Scientist: The target is an SCP-like protein from Teladorsagia circumcincta, possibly just one domain of it. What is the site like?

Colleague: It spans a helical face, neighbouring strands and several loops, including the start of the chain. Everything said here about binding, structures and outcomes alike, is computed rather than measured.

Scientist: The target sequence is: MYLQKYTCEAESFAQSHANSCEEEVQPANERPGYKENVYRYGGTGGLPEAAEEAMNSWWGQLANSGIPSDMQFTQAIRSRTSQVVTRWTKMAWWNNVQLGCAIRQCSNFKLVVCMYSPGGNDVGKPIYNIGAPCSACAGECFEDLCT

The starting design, a 94-residue minibinder, is: DDELRALILLASYGGRPLQRVAAELGLDAREIAREVARRVAPLMGEDDPRVVFAAQRRALRAELERHARERGADPDRVRVTASPERRRITVRLR

Predicted complex (target, then binder):
Amino acid sequence: MYLQKYTCEAESFAQSHANSCEEEVQPANERPGYKENVYRYGGTGGLPEAAEEAMNSWWGQLANSGIPSDMQFTQAIRSRTSQVVTRWTKMAWWNNVQLGCAIRQCSNFKLVVCMYSPGGNDVGKPIYNIGAPCSACAGECFEDLCT
Amino acid sequence: DDELRALILLASYGGRPLQRVAAELGLDAREIAREVARRVAPLMGEDDPRVVFAAQRRALRAELERHARERGADPDRVRVTASPERRRITVRLR
């Protein structure tokens, strides 16, 4: 599992989408090399509150929807129209190395967008490896994380 | 804003366990997370993400202990650990 770095490039792609105030995920050619999560924050809080609620919503998909214990990202998981978990899988994907987010105040809501690189969700691949720490590292291991 | 960036990164390591532990001890999870973010904010320019990850783990432990002590809870009831295989910083009660 790789550690993520918060980067300006990822943030810039997130800002471009957030500025549109459109809640749907952008086409891939608008964000080459990134997968995105999008959240509409309808509360009255500021930027920290919007970010916190977005992260809680995306992380909560695992508990609410679940995935198979083998951690395989299947076409069935990708195609769910209920019990959706694909925002959690983008956050948790084992080889993500970049993260960046932007929040835009729209008319009566804030739009939170986060970009993940490479962002995973590849059908037929594991979300992360089940096993001893660092057992699947291509590079070095630091505090049980691949580098 | 590096404070907001640090808050987002902390939340990306799984914020739900902090909320649950804080609620059980009568602590304010949002305030704790923001104080951690303020402590880590100067490090957001670091090229090595291991530096930021370690700093967030240390800051979270320190702020949880301080808040527990202020509310009369036993700070030794809180355990902060890293889960690198899932890219998480885990908070739990002993």
């Amino acid at each position: 599992m790789y550690l993520q770095k918060y980067t300006c490039e990822a943030e810039s792609f997130a800002q471009s989408h957030a500025n549109s105030c459109e809640e749907e995920v952008q086409p891939a050619n608008e964000r080459p090399g990134y997968k995105e999560n999008v959240y509409r924050y309808g509360g009255t809080g500021g930027l920290p509150e919007a970010a916190e609620e977005a992260m809680n919503s995306w992380w909560g998909q695992l508990a609410n929807s679940g995935i198979p214990s083998d951690m395989q990202f299947t076409q069935a998981i990708r195609s769910r129209t209920s019990q959706v978990v694909t925002r959690w899988t983008k956050m948790a994907w084992w080889n993500n190395v970049q993260l960046g987010c932007a929040i835009r105040q729209c008319s009566n809501f804030k739009l939170v967008v986060c970009m993940y690189s490479p962002g995973g969700n590849d059908v037929g691949k594991p979300i992360y490896n089940i096993g001893a720490p660092c057992s699947a590292c291509a590079g070095e291991c630091f505090e049980d994380l691949c580098t | 804003d590096d404070e907001l960036r640090a808050l987002i990164l902390l939340a990306s390591y799984g914020g739900r366990p902090l909320q649950r532990v804080a609620a059980e001890l009568g602590l304010d999870a949002r305030e704790i997370a923001r104080e951690v973010a303020r402590r880590v904010a100067p490090l957001m320019g670091e090229d090595d993400p291991r530096v930021v990850f370690a700093a967030q783990r240390r800051a979270l432990r320190a702020e949880l202990e301080r808040h527990a002590r202020e509310r009369g809870a036993d700070p030794d009831r809180v355990r902060v650990t890293a889960s690198p295989e899932r890219r998480r910083i885990t908070v739990r009660l002993r």

What happens when binder Ser12, in the first helix, becomes Gln?

Colleague: Ser12 makes a backbone hydrogen bond to target Trp59. The variant is predicted to bind better and becomes the best design so far. Gln12 lies against target Gln4, Met55, Met91 and Leu99, and hydrogen-bonds to Tyr116 and the Met91 backbone. Its length probably brings the amide within reach of partners serine misses.

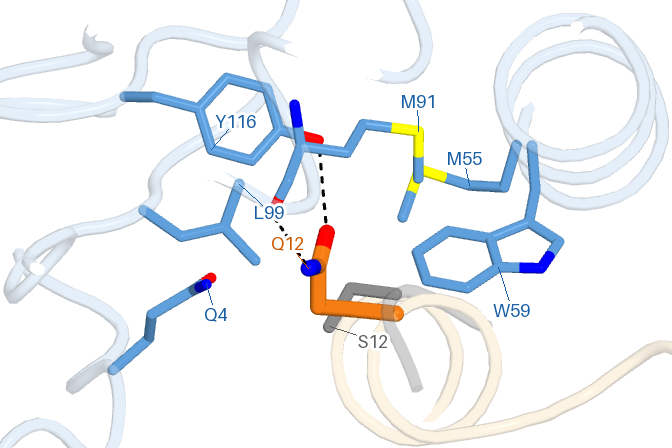
Ser12 to Gln among target Gln4, Met55, Trp59, Met91, Leu99 and Tyr116, with the old side chain gray, the new orange and the target blue. Each close-up shows one of several predicted models, with close polar atoms joined by dashes; the text goes by what most predictions agree on, which may be fewer bonds.

Scientist: And Leu4 to Phe, in the same helix?

Colleague: Leu4 rests on target Leu47. Predicted binding is worse, so leucine stays. The ring meets target Cys101 and Ile103 instead, while binder Leu7 and Ile8 lose contacts, suggesting that its bulk unsettles the helix's fit.

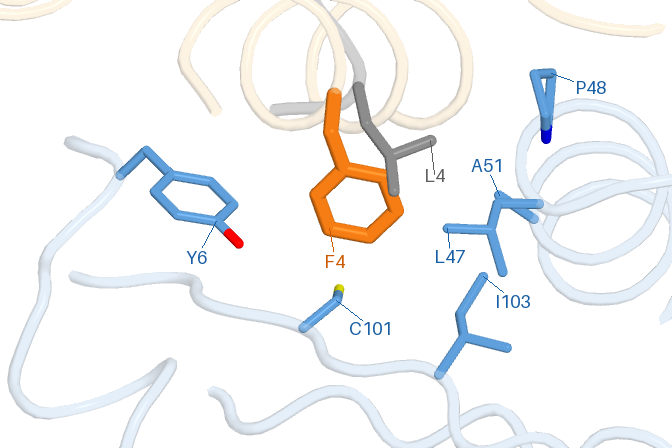
Leu4 to Phe near target Leu47, Cys101 and Ile103.

Scientist: What about Glu46 to Ile, in a binder loop?

Colleague: Glu46 only grazes target Lys5. This variant is predicted to bind far worse, with no reliable placement on the target. So faint a contact doesn't explain that.

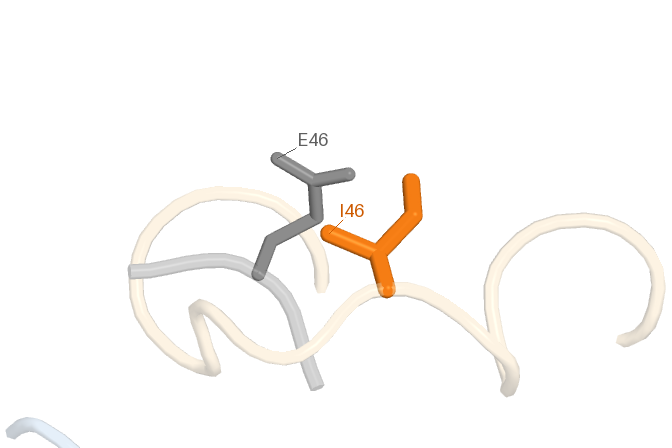
Glu46 to Ile, with no target residue close enough to draw.

Scientist: Suppose the first helix takes Leu7 to Arg and Ala11 to Met.

Colleague: Leu7 touches target Pro48 and Glu52, and Ala11 touches Met55. Together the edits are predicted to bind better, and both carry forward. Arg7 keeps only Pro48, while Met11 spans Glu52 and Met55. Methionine may cover the target helix more fully, but neither edit is tested alone.

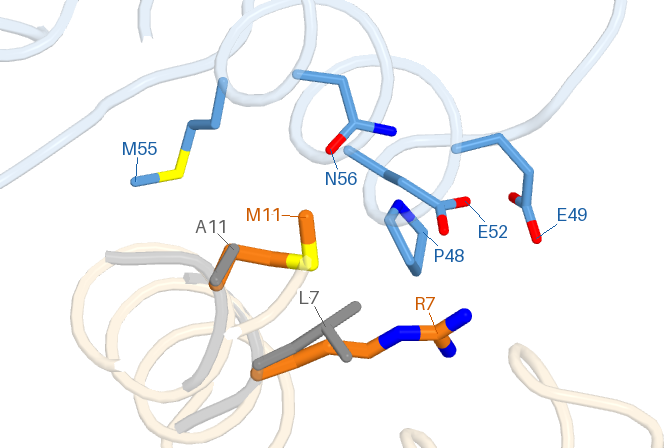
Leu7 to Arg and Ala11 to Met beside target Pro48, Glu52 and Met55.

Scientist: How about Gln12 to Met with Arg88 to Leu?

Colleague: Gln12 holds its two hydrogen bonds, and Arg88, on a binder strand, leans on target Trp59. The pair is predicted to bind far worse. Met12 touches target Met55 and Met91 but cannot replace the amide's bonds, and Leu88 finds no lasting partner. Either loss could matter.

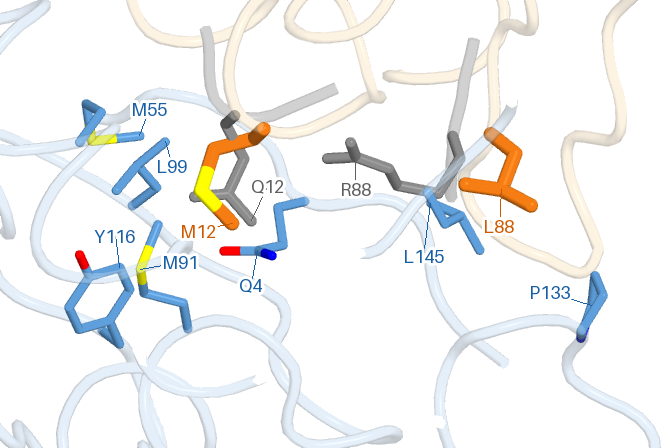
Gln12 to Met and Arg88 to Leu, with target Met55, Met91, Tyr116 and Pro133.

Scientist: Take Arg5 to Lys, Arg16 to Trp and Pro84 to Asp.

Colleague: Arg5 touches target Tyr6 and forms a salt bridge with Glu11. Arg16, in the second helix, contacts target Asn56 and bonds to its backbone, while loop residue Pro84 brushes Met1. Binding is predicted to be far worse. The complex is too uncertain to show new contacts or single out an edit.

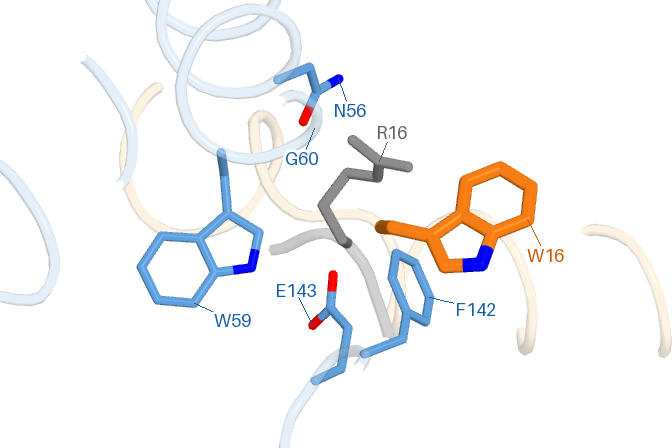
Arg16 to Trp, laid onto the earlier design's pose, near target Asn56, Trp59 and Glu143.

Scientist: What do Met11 to Trp and Met44 to Phe do?

Colleague: Met11 covers target Glu52 and Met55, and Met44, in the third helix, meets Tyr6. The prediction is for worse binding. Phe44 keeps Tyr6, and Trp11 adds target Asn56 and Trp59, but binder Arg16 no longer rests on Asn56. The indole may crowd it, though Phe44 could also contribute.

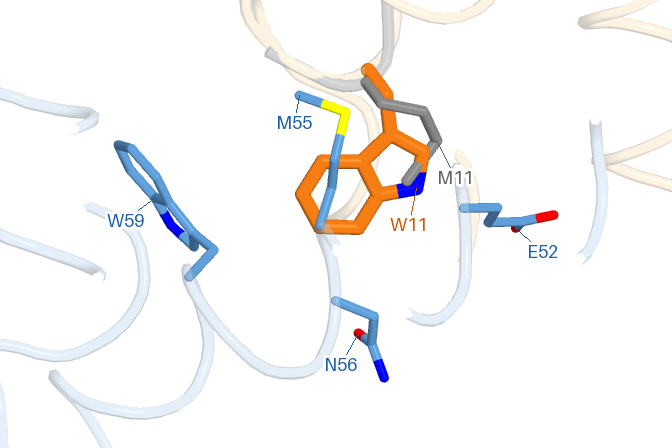
Met11 to Trp against target Glu52, Met55, Asn56 and Trp59.

Scientist: And Pro17 to Ala, in the second helix?

Colleague: Pro17 skims target Glu143. Predicted binding is about the same, so the best design so far stands. Ala17 has no regular contact, suggesting this position contributes little.

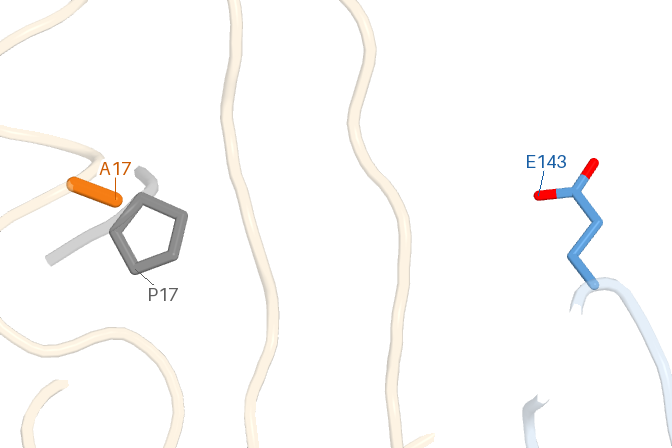
Pro17 to Ala near target Glu143.

Scientist: What follows from Ile8 to Phe with Arg16 to Asn?

Colleague: Ile8 sits among target Tyr6, Ala51, Met55 and Cys101, and Arg16 is at Asn56. Predicted binding hardly changes, and neither edit is kept. Phe8 leaves Tyr6 and reaches target Ile103, Val112 and Cys114, while Asn16 touches Asn56 and Trp59. Binder Leu4 and Arg7 lose target Pro48, so gains and losses may cancel.

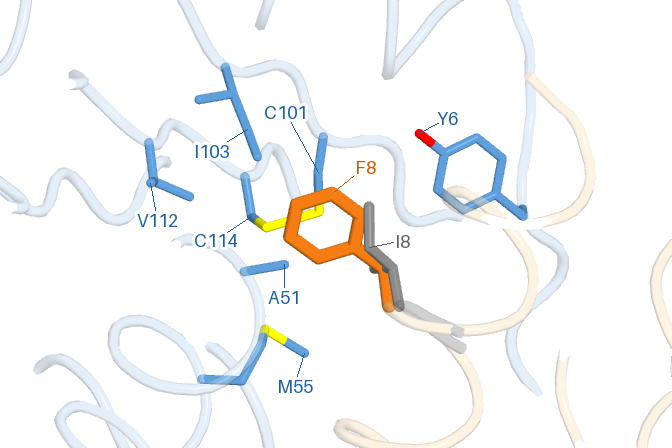
Ile8 to Phe among target Ala51, Met55, Cys101, Ile103, Val112 and Cys114.

Scientist: How does Leu9 to Met fare, in the first helix?

Colleague: Leu9 lightly touches target Gln4, Tyr6 and Leu99. The variant is predicted to bind about equally well, and leucine remains. Met9 settles against Tyr6 and Leu99, but binder Ile8 loses target Ala51, plausibly an even trade.

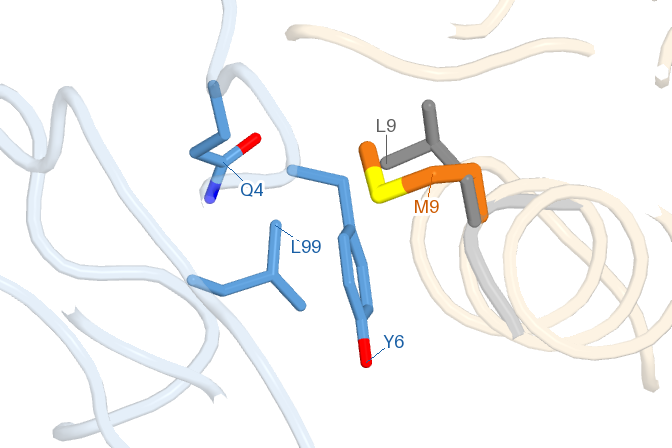
Leu9 to Met beside target Gln4, Tyr6 and Leu99.

Scientist: Consider Gln12 to Ser, Arg16 to Tyr and Arg87 to Leu.

Colleague: Gln12 bonds to target Met91 and Tyr116, and Arg16 to Asn56. Arg87, on a binder strand, lies against target Tyr2, Leu3 and Trp94 and bonds to the backbone from Ala92 to Trp94. Far worse binding is predicted, without a dependable pose. Removing so many polar anchors together is a plausible cause.

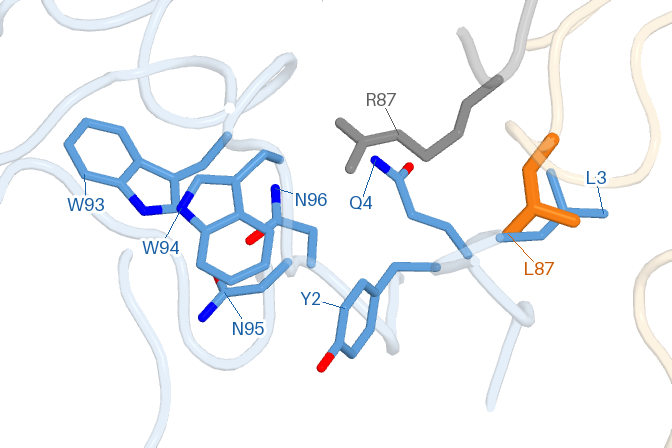
Arg87 to Leu, laid onto the earlier design's pose, near target Tyr2, Leu3, Trp93 and Trp94.

Scientist: And Ile8 to Leu with Arg50 to Val?

Colleague: Ile8 occupies the largely nonpolar patch around target Cys101, and Arg50, in the fourth helix, touches Met1. This variant is predicted to bind far worse, and its position is unresolved. Altered branching or the lost arginine could be responsible; the contacts can't say.

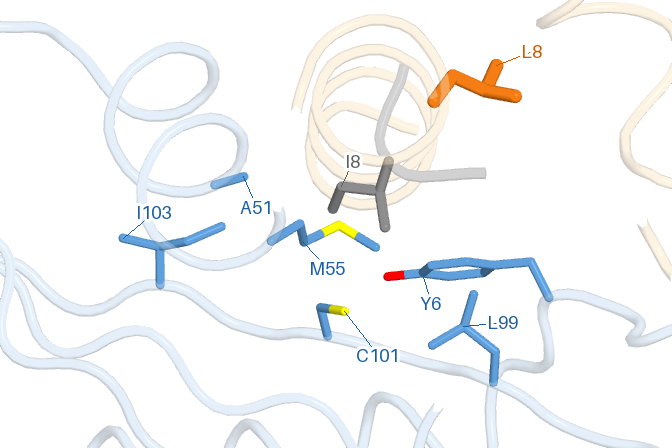
Ile8 to Leu, laid onto the earlier design's pose, near target Tyr6, Ala51, Met55 and Cys101.

Scientist: What about Arg7 to Leu, Met11 to Trp and Pro17 to Glu?

Colleague: Arg7 touches target Pro48, Met11 covers Glu52 and Met55, and Pro17 skims Glu143. The combination is predicted to bind worse. Leu7 adds Glu52, Trp11 keeps methionine's partners, and Glu17 has none. Binder Arg16 again stops resting on target Asn56, which casts suspicion on the tryptophan without isolating it.

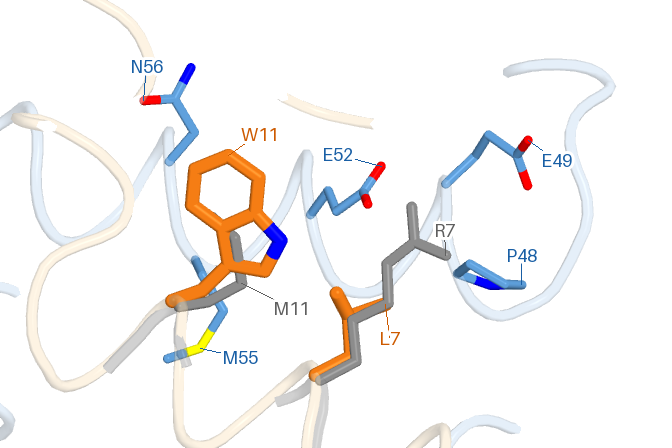
Met11 to Trp and Arg7 to Leu beside target Pro48, Glu52, Met55 and Asn56.

Scientist: What does Gln12 to Ser do by itself?

Colleague: Gln12 contacts target Leu99 and bonds to Met91 and Tyr116. With serine, predicted binding is worse. Ser12 merely brushes Met55 and Leu99, and both hydrogen bonds vanish, supporting the idea that reach matters here.

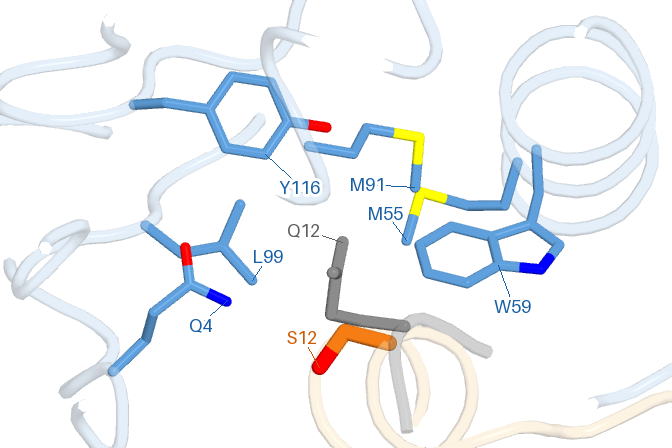
Gln12 to Ser near target Met55, Met91, Leu99 and Tyr116.

Scientist: Take Arg7 to Leu, Tyr13 to Arg and Arg57 to Ala.

Colleague: Arg7 touches target Pro48. Tyr13, in the first helix, meets target Leu3 and bonds to the Gln4 backbone, while Arg57, in the fourth, has no consistent partner. Better binding is predicted, making this the best design so far. Leu7 regains target Glu52, Arg13 keeps the Gln4 bond, and Ala57 stays out of contact. Binder Arg34 gains salt bridges to target Glu49 and Glu52. Those may help, but they also appear in the earlier variant with Leu7 and Trp11, so they guarantee nothing, and the credit is shared.

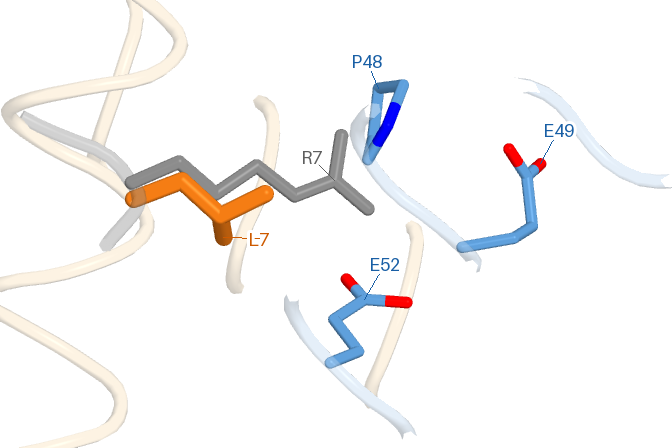
Arg7 to Leu beside target Pro48, Glu49 and Glu52.

Scientist: How about Ile8 to Arg, Arg13 to Pro and Arg87 to Gln?

Colleague: Ile8 touches target Tyr6 and Cys101, Arg13 bonds to Gln4, and Arg87 bonds to Ala92 and Trp93. The prediction is far worse binding, with no trustworthy arrangement. A charge in a nonpolar patch, a proline in a helix and a shortened anchor could each do harm.

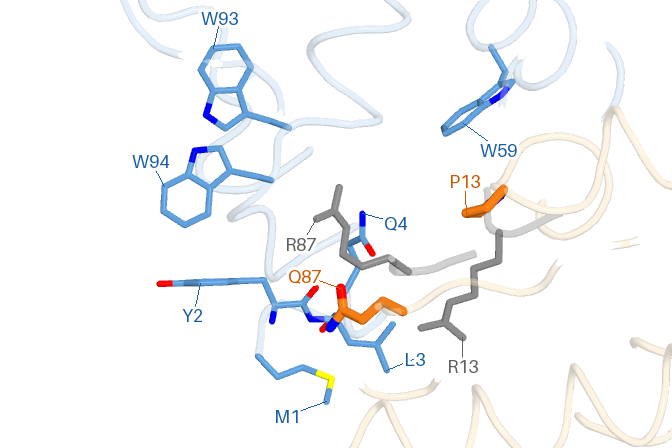
Arg87 to Gln and Arg13 to Pro, laid onto the earlier design's pose, near target Tyr2, Leu3, Gln4, Trp93 and Trp94.

Scientist: And Leu9 to Phe?

Colleague: Leu9 now rests on target Tyr6. The variant is predicted to bind far worse. Phe9 meets target Gln4 and Leu99 instead, and binder Ile8, Pro84 and Arg88 lose target Tyr6, Met1 and Trp59, respectively. The rigid ring may shift the binder where flexible methionine could adapt.

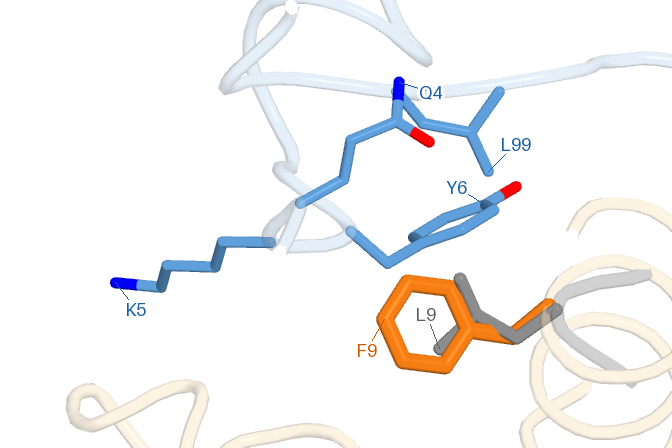
Leu9 to Phe near target Gln4, Tyr6 and Leu99.

Scientist: Which design is best overall?

Colleague: The one carrying Ala11 to Met, Ser12 to Gln, Tyr13 to Arg and Arg57 to Ala, with Leu7 restored. It is predicted to bind far better than the start, with a confidently modelled interface.

Its sequence is: DDELRALILLMQRGGRPLQRVAAELGLDAREIAREVARRVAPLMGEDDPRVVFAAQARALRAELERHARERGADPDRVRVTASPERRRITVRLR

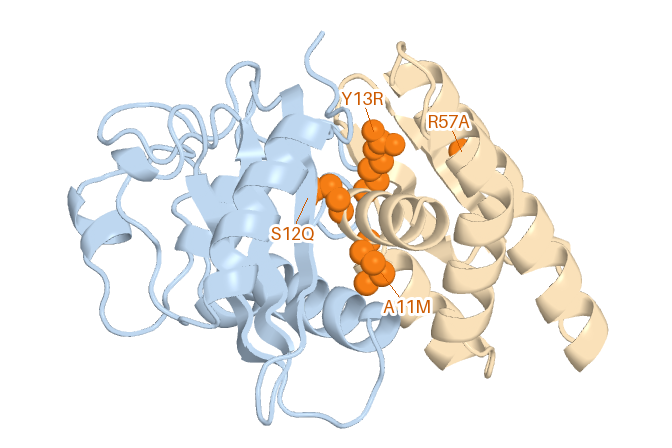
The final complex, target pale blue and binder pale orange, with side chains that differ from the start as orange spheres.

Scientist: So what does this target want from a binder?

Colleague: The predictions favor a first helix with nonaromatic, hydrophobic side chains at binder positions 4, 7, 8, 9 and 11, facing target Leu47, Pro48, Cys101, Tyr6 and Met55. The clearest preference is Gln12, long and polar enough to bond to target Met91 and Tyr116.

Around that core, the favored design pairs binder Arg5 with target Glu11, Arg16 and Arg20 with Glu143, Arg30 and Arg34 with Glu52, and Arg88 with Asp144, while Arg87 grips the backbone of Ala92 and Trp93. None of those arginines is tested alone.

The predictions argue against Phe at binder positions 4 and 9, Ser at 12, Ile at 46 and, less certainly, Trp at 11 or the loss of Arg87. A larger side chain that makes new contacts may well cost its neighbours theirs.